Minibinder design against MiaA

The target is the bacterial tRNA (adenosine(37)-N6)-dimethylallyltransferase MiaA.

Target sequence: MNALVFGIKWERPVLRERITLRLKQRLDQGLIEEVERLHQEGVSWASLHFYGLEYRFIAAHLQGELNKNDMYQKLNSAIHTFAKQQEKWFRRMERKGVDIHWLDGEGDVLDQARSYL

Starting binder: QSLAEDLAEFAKKTYKLMEDKYSEKSEEEFLKLLKEFSEKHPDVSLILGRPPEGIMVIENPKNQ

The two are predicted to dock like this:
């Protein structure tokens, strides 16, 4: 029908750089400590597996299954793969008739969304 | 039960669907989740970002 769904469009090389930079920033801001804190508060390792990609790989690191460098490399690669899968899903939704309004990620996304509303 | 909780649940479920191998059944489930969220929260629009941004909402203007 006419549900308003917006997607954020990035050129592929820009998206790849943003994914890596964002992961580095989150790690610098204490993401590992956040996961460790959740476990110390009683969240099992098994439950952390279902919190998402970042929590899954960091939990593996905290359990001694991955050193920090391997955890970073594998997590970064997994996020890139997931971004590609997301793009395929959005394109399939459009082929099924979902009207997606694409916003330029390099611009002001909220301003652009408001112009459609 | 709040908008934030429903958004988190929507993101979690759709994220999990996209991690699995694509199928027509998983695509139908994704579209069902999208429809259910939009019907429950008609006053917002979804902005479907990729991993760095995630999913955001914007309140629909009342006089537009």
């Amino acid at each position: 029908m006419n549900a308003l769904v917006f997607g954020i469009k990035w050129e592929r090389p820009v998206l790849r750089e943003r994914i890596t930079l964002r992961l580095k920033q989150r790690l610098d801001q204490g993401l590992i400590e956040e996961v460790e804190r959740l476990h110390q508060e009683g969240v099992s390792w098994a439950s952390l597996h279902f919190y998402g990609l970042e929590y899954r790989f960091i939990a593996a690191h905290l359990q001694g299954e991955l050193n920090k460098n391997d955890m970073y490399q594998k997590l970064n690669s997994a996020i890139h793969t997931f971004a590609k899968q997301q793009e395929k899903w959005f394109r399939r939704m459009e082929r099924k008739g979902v009207d997606i309004h694409w916003l330029d990620g390099e611009g002001d996304v909220l301003d652009q969304a408001r112009s459609y509303l | 039960q709040s908008l934030a909780e429903d958004l988190a649940e929507f993101a979690k479920k759709t994220y999990k669907l996209m991690e699995d191998k694509y199928s027509e059944k998983s695509e139908e489930e994704f579209l069902k989740l999208l429809k259910e969220f939009s019907e429950k929260h008609p006053d917002v629009s979804l902005i479907l970002g990729r991993p760095p941004e995630g999913i955001m909402v914007i309140e629909n203007p009342k006089n537009q």

All structures and binding outcomes here are computed predictions, and none has been measured experimentally.

Trial 1. Y15K+R50N+N60D is predicted to be tolerated, and the starting binder remains the template, the best design so far. In the binder's first helix, K15 keeps the tyrosine's contact with target F82 and adds a salt bridge to target E54. Loop residue N50 gives up the arginine's salt bridge to target E87 and its contact with F90, while D60, like the asparagine, only grazes target L117. Gains and losses may cancel.

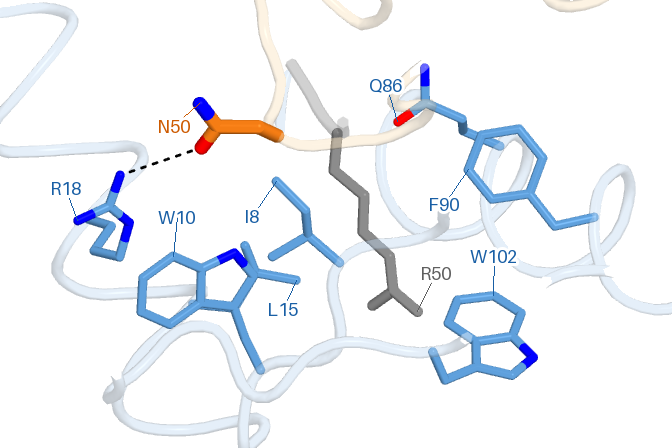
R50N near target I8, W10, Q86 and F90, with the old side chain gray, the new one orange and target residues blue. Here and below, any dashes link polar atoms that lie close in one sampled model; the description keeps to bonds found in a majority of the models.

Trial 2. With L46I+R50N+N60D, predicted affinity is about unchanged, so the template stays. Position 46, in the binder's first strand, pairs with target L4 and F6 through backbone hydrogen bonds, which isoleucine preserves. N50 now rests against target L15, and D60 against target L117. The salt bridge to target E87 is again lost without net cost, suggesting it is dispensable.

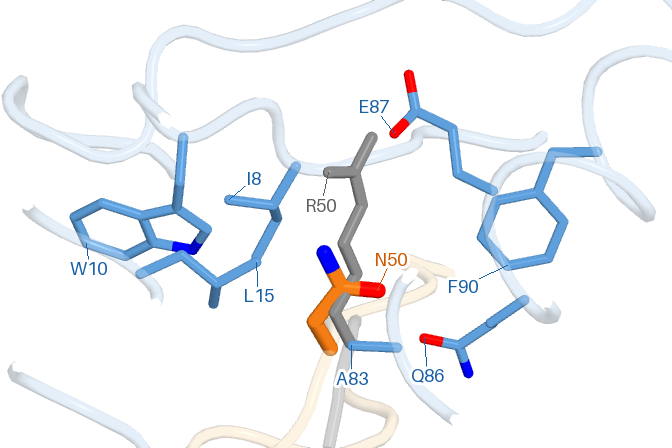
R50N with target L15, Q86, E87 and F90.

Trial 3. L48I+P51V+P61E is also predicted to be tolerated and is not kept. Strand residue I48 reproduces the leucine's contacts with target V5 and F90 and its backbone pairing with F6 and I8. In the following loop, V51 retains target F82, exchanges A83 for I79, and hydrogen-bonds through its backbone to Q86. Binder E61 has less contact with target L117 than the proline does.

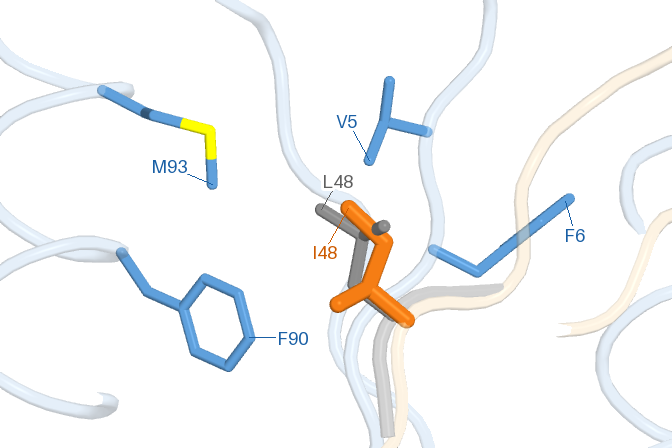
L48I among target V5, F6, F90 and M93.

Trial 4. E27Q leaves predicted affinity about level, and the template stands. In the binder's second helix, E27 forms a salt bridge with target K96. Glutamine loses the charge but still lies against K96 and also reaches target W89. The ion pair appears to add little that a neutral side chain of similar shape cannot replace.

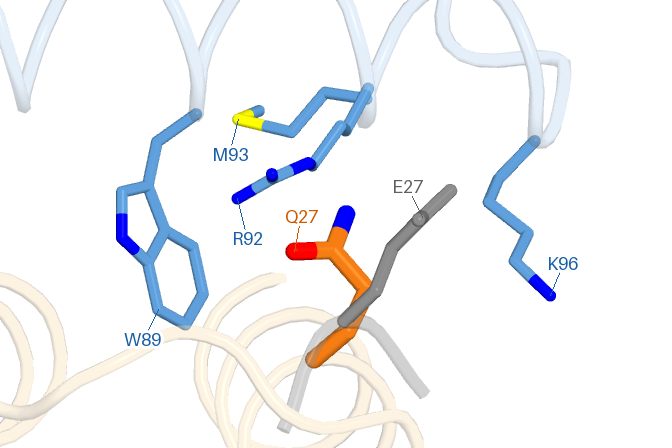
E27Q beside target W89 and K96.

Trial 5. Q64M is predicted to be tolerated, without displacing the template. The binder's C-terminal glutamine only brushes target L117, whereas methionine settles against it. A hydrophobic contact between two chain ends, both probably mobile, may be worth little.

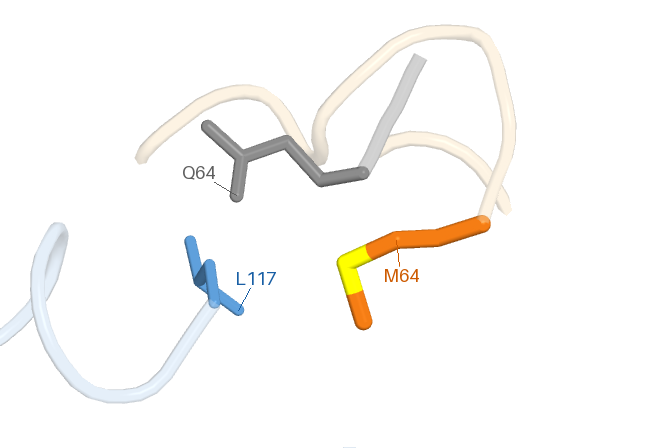
Q64M near target L117, with the old binder laid onto the new pose.

Trial 6. Predicted affinity falls with L46H+P61K, and the pair is dropped. The template pairs binder L46 with the target's strand and sets P61 against target L117, but the variant has no reliable binding mode, so its contacts are unknown. Since isoleucine at 46 and glutamate at 61 appear in tolerated variants, a polar ring in the pairing strand is a plausible cause, though the lysine cannot be cleared.

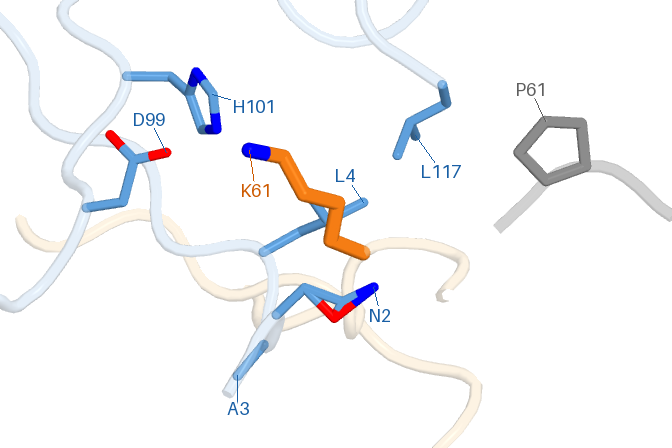
P61K near target L4, H101 and L117, with the variant laid onto the earlier design's pose.

Trial 7. K12L+Y15F+I58R is predicted to be damaging and is discarded. In the template, binder K12 has no stable partner, Y15 meets target F82, and I58, in the second strand, lies against target R114 and L117. The variant cannot be placed on the target with confidence. An arginine next to target R114 could be repelled, but the effects of the three replacements cannot be separated.

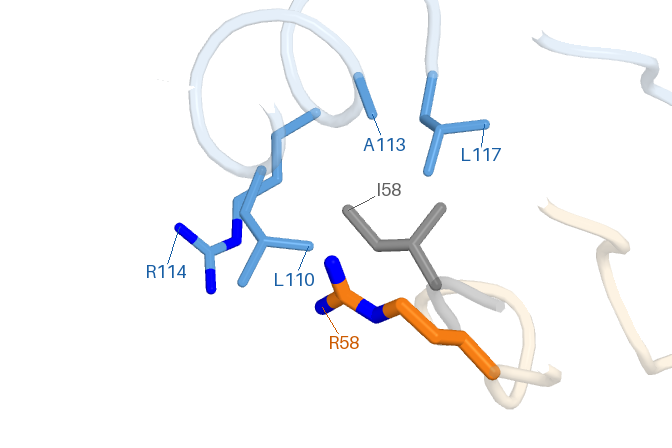
I58R with target L110, A113, R114 and L117.

Trial 8. K12F+R50N+P52E is predicted to be advantageous and becomes the template. Binder F12 gives the first helix an aromatic contact with target F50 and Y51, and nearby Y15 and K16 gain hydrogen bonds to the target backbone. In the loop, P52 merely rests against target R18 and R22, whereas E52 forms a salt bridge with R18 and a hydrogen bond from its backbone to R22. Binder N50 meets target I8. Because R50N appears in two neutral variants, the other two replacements are likelier contributors, though neither is isolated here.

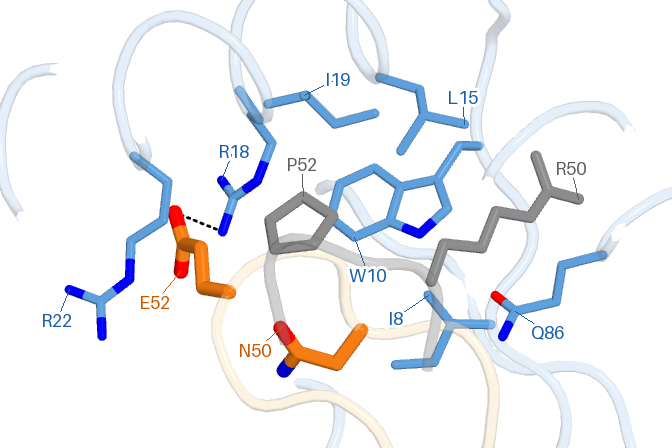
R50N and P52E with target I8, W10, R18 and R22.

Trial 9. Predicted affinity falls sharply with V44E, which is rejected. Binder V44, in the pairing strand, makes only glancing contact with target A3 and L4, and the variant yields no dependable pose. Such slight contacts do not explain the loss. The valine may support the binder's own fold or strand geometry, which a charged side chain with lower strand propensity could upset.

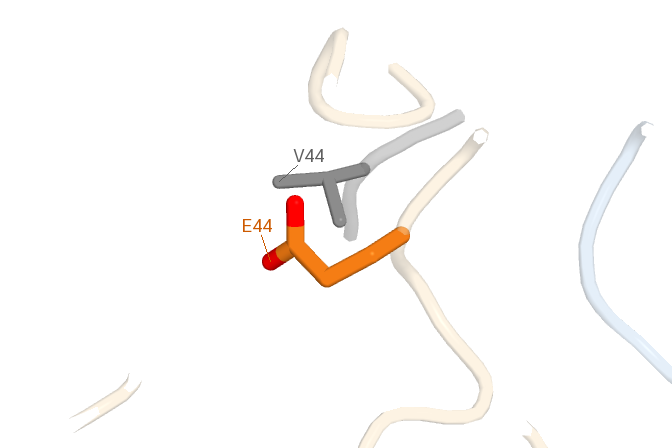
V44E, with no target residue close enough to be drawn.

Trial 10. M18S is predicted to be damaging, so methionine stays. From the binder's first helix, M18 reaches target F82, Q86, W89 and F90. Serine still touches F82 and W89 and meets Q85, but loses Q86 and F90. A small polar side chain probably leaves this largely aromatic hollow underfilled.

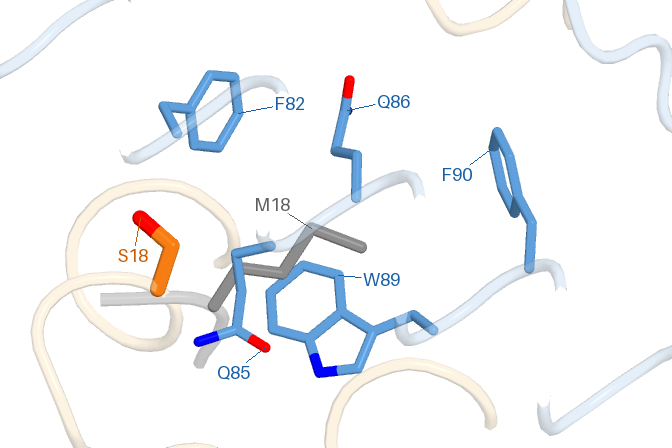
M18S among target F82, Q85, Q86, W89 and F90.

Trial 11. With P51A, predicted affinity rises, and the variant becomes the template. In the preceding template, this loop proline lies against target W10, L15 and I19. Alanine gives up those contacts and hydrogen-bonds through its backbone to target Q86, while binder E53 gains contact with target I8 and a hydrogen bond to W10. Removing the ring probably lets the loop settle differently. The Q86 bond alone may not be enough, since V51 also makes it in the neutral trial 3.

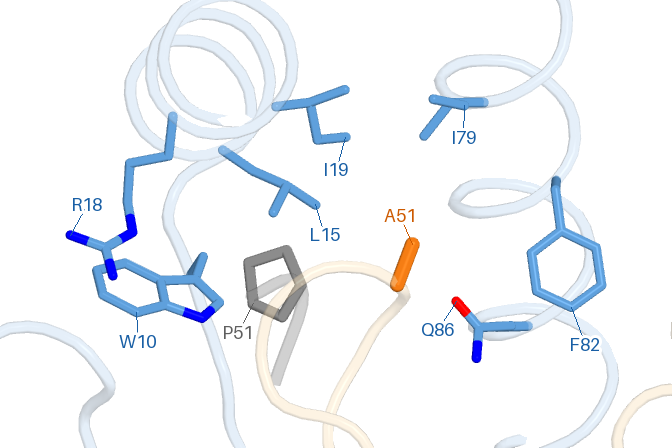
P51A with target W10, L15, I19, F82 and Q86.

Trial 12. E53R is predicted to be damaging and is not carried forward. Binder loop residue E53 lies against target I8 and W10 and hydrogen-bonds to W10. Arginine keeps I8 but leaves W10 for target V109 and the backbone of G105. Binder L48 also loses its backbone pairing with target I8. The new contacts seem a poor exchange, and a positive charge may be unwelcome near target R18.

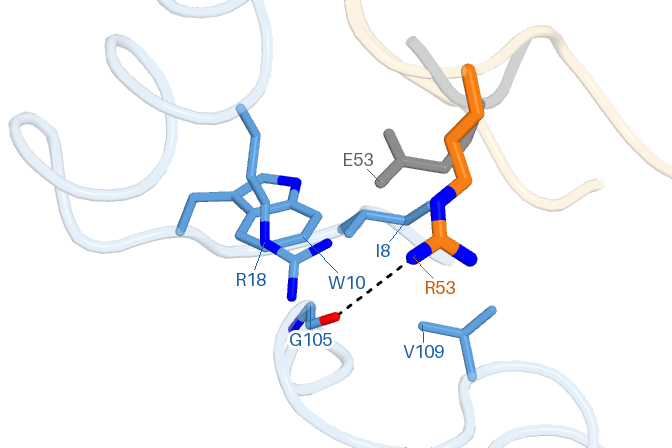
E53R with target I8, W10, R18, G105 and V109.

Trial 13. Predicted affinity falls with G49Y, leaving the template as it is. Binder G49, just past the pairing strand, lightly touches target I8, Q86 and F90. Tyrosine makes firmer contact with I8, but binder E53 loses its hold on target I8 and W10, including the hydrogen bond. The loop may need glycine's small size or backbone freedom to position E53.

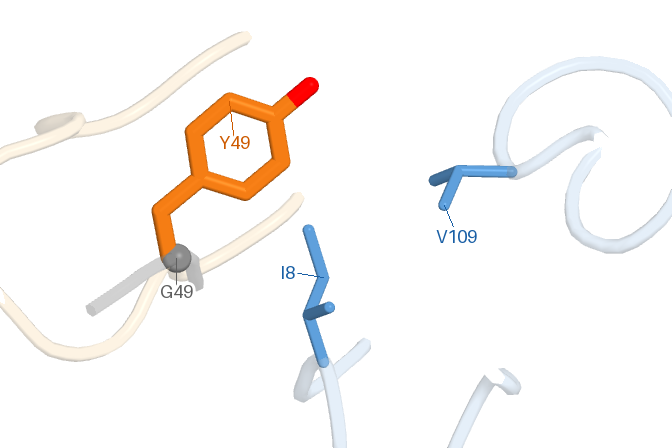
G49Y beside target I8 and V109.

Trial 14. E52P, a return to the starting residue, is predicted to be damaging, and glutamate is retained. Proline keeps contact with target R22 but loses R18 and the salt bridge, and binder E53 loses its hydrogen bond to target W10. This isolates one replacement from trial 8 and supports glutamate in the current loop, whether for its charge, its less constrained backbone, or both.

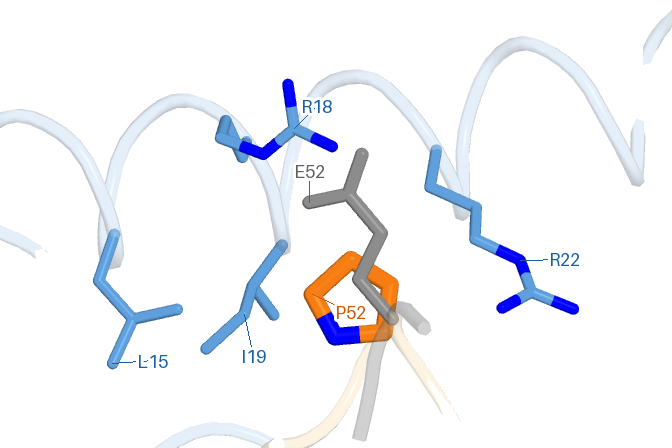
E52P with target L15, R18, I19 and R22.

Trial 15. F30M is predicted to be advantageous and gives the next template. In the binder's second helix, methionine contacts target W89 and M93, just as phenylalanine does. Elsewhere, binder E27 gains contact with target W89, and binder E52 meets target I19 and moves its salt bridge from R18 to R22. The unchanged partners at position 30 do not explain the gain, although a flexible side chain may fit more easily beside the tryptophan.

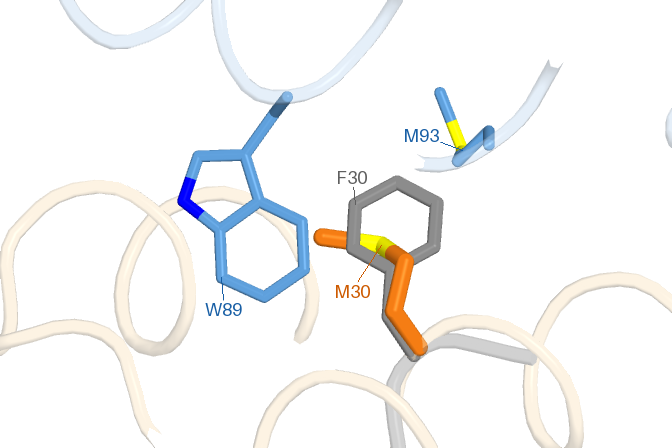
F30M against target W89 and M93.

Trial 16. Predicted affinity rises with L34F+E59P, and both are kept. One helical turn beyond M30, binder L34 touches target M93, while the larger F34 also reaches V5 and V98. Binder L46 gains contact with target V5 but loses its backbone pairing with L4. In the second strand, P59 skims target L117 much as the glutamate does. Fuller hydrophobic packing at 34 is the likelier explanation, but proline could also help by stiffening the binder.

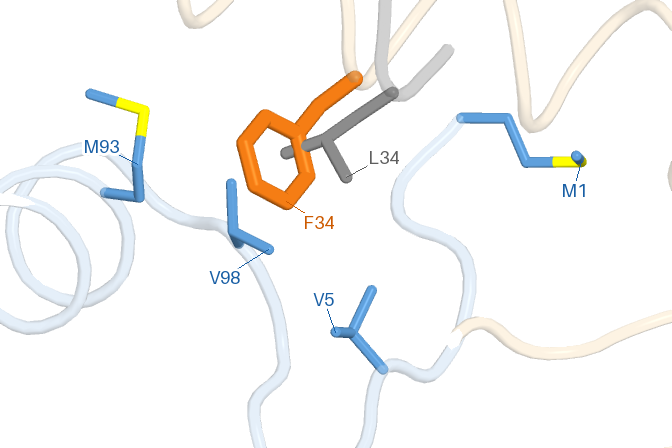
L34F with target M1, V5, M93 and V98.

The best design overall is that of trial 16, carrying K12F+F30M+L34F+R50N+P51A+P52E+E59P. It is predicted to bind far better than the starting binder, with a confidently modelled interface.

Final binder: QSLAEDLAEFAFKTYKLMEDKYSEKSEEEMLKLFKEFSEKHPDVSLILGNAEEGIMVIPNPKNQ

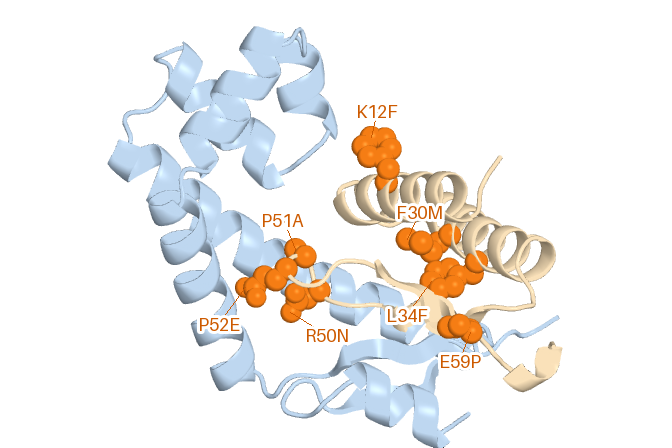
The whole final complex, with the target pale blue, the binder pale orange and side chains that differ from the start shown as orange spheres.

The predictions favor a binder that pairs a strand with target F6 and I8 and covers the adjoining hydrophobic surface with two helices. The strand suits aliphatic side chains at binder positions 46 to 48, with V44 left in place. In the helices, the preferred residues are methionine at 18, against target F82, W89 and F90, and methionine at 30, against target W89 and M93. Phenylalanines at binder 12, against target F50 and Y51, and at 34, against target V5, M93 and V98, also look favorable, although neither is tested alone.

In the binder's loop, the predictions favor glycine at 49, alanine at 51, glutamate at 52 near target R18 and R22, and glutamate at 53 hydrogen-bonded to target W10. Salt bridges to target E87 and K96 appear optional, and extra contact with target L117 brings no evident gain. The replacements to avoid are glutamate at binder 44, serine at 18, tyrosine at 49, proline at 51 or 52, and arginine at 53. L46H+P61K and K12L+Y15F+I58R are disfavored only as combinations.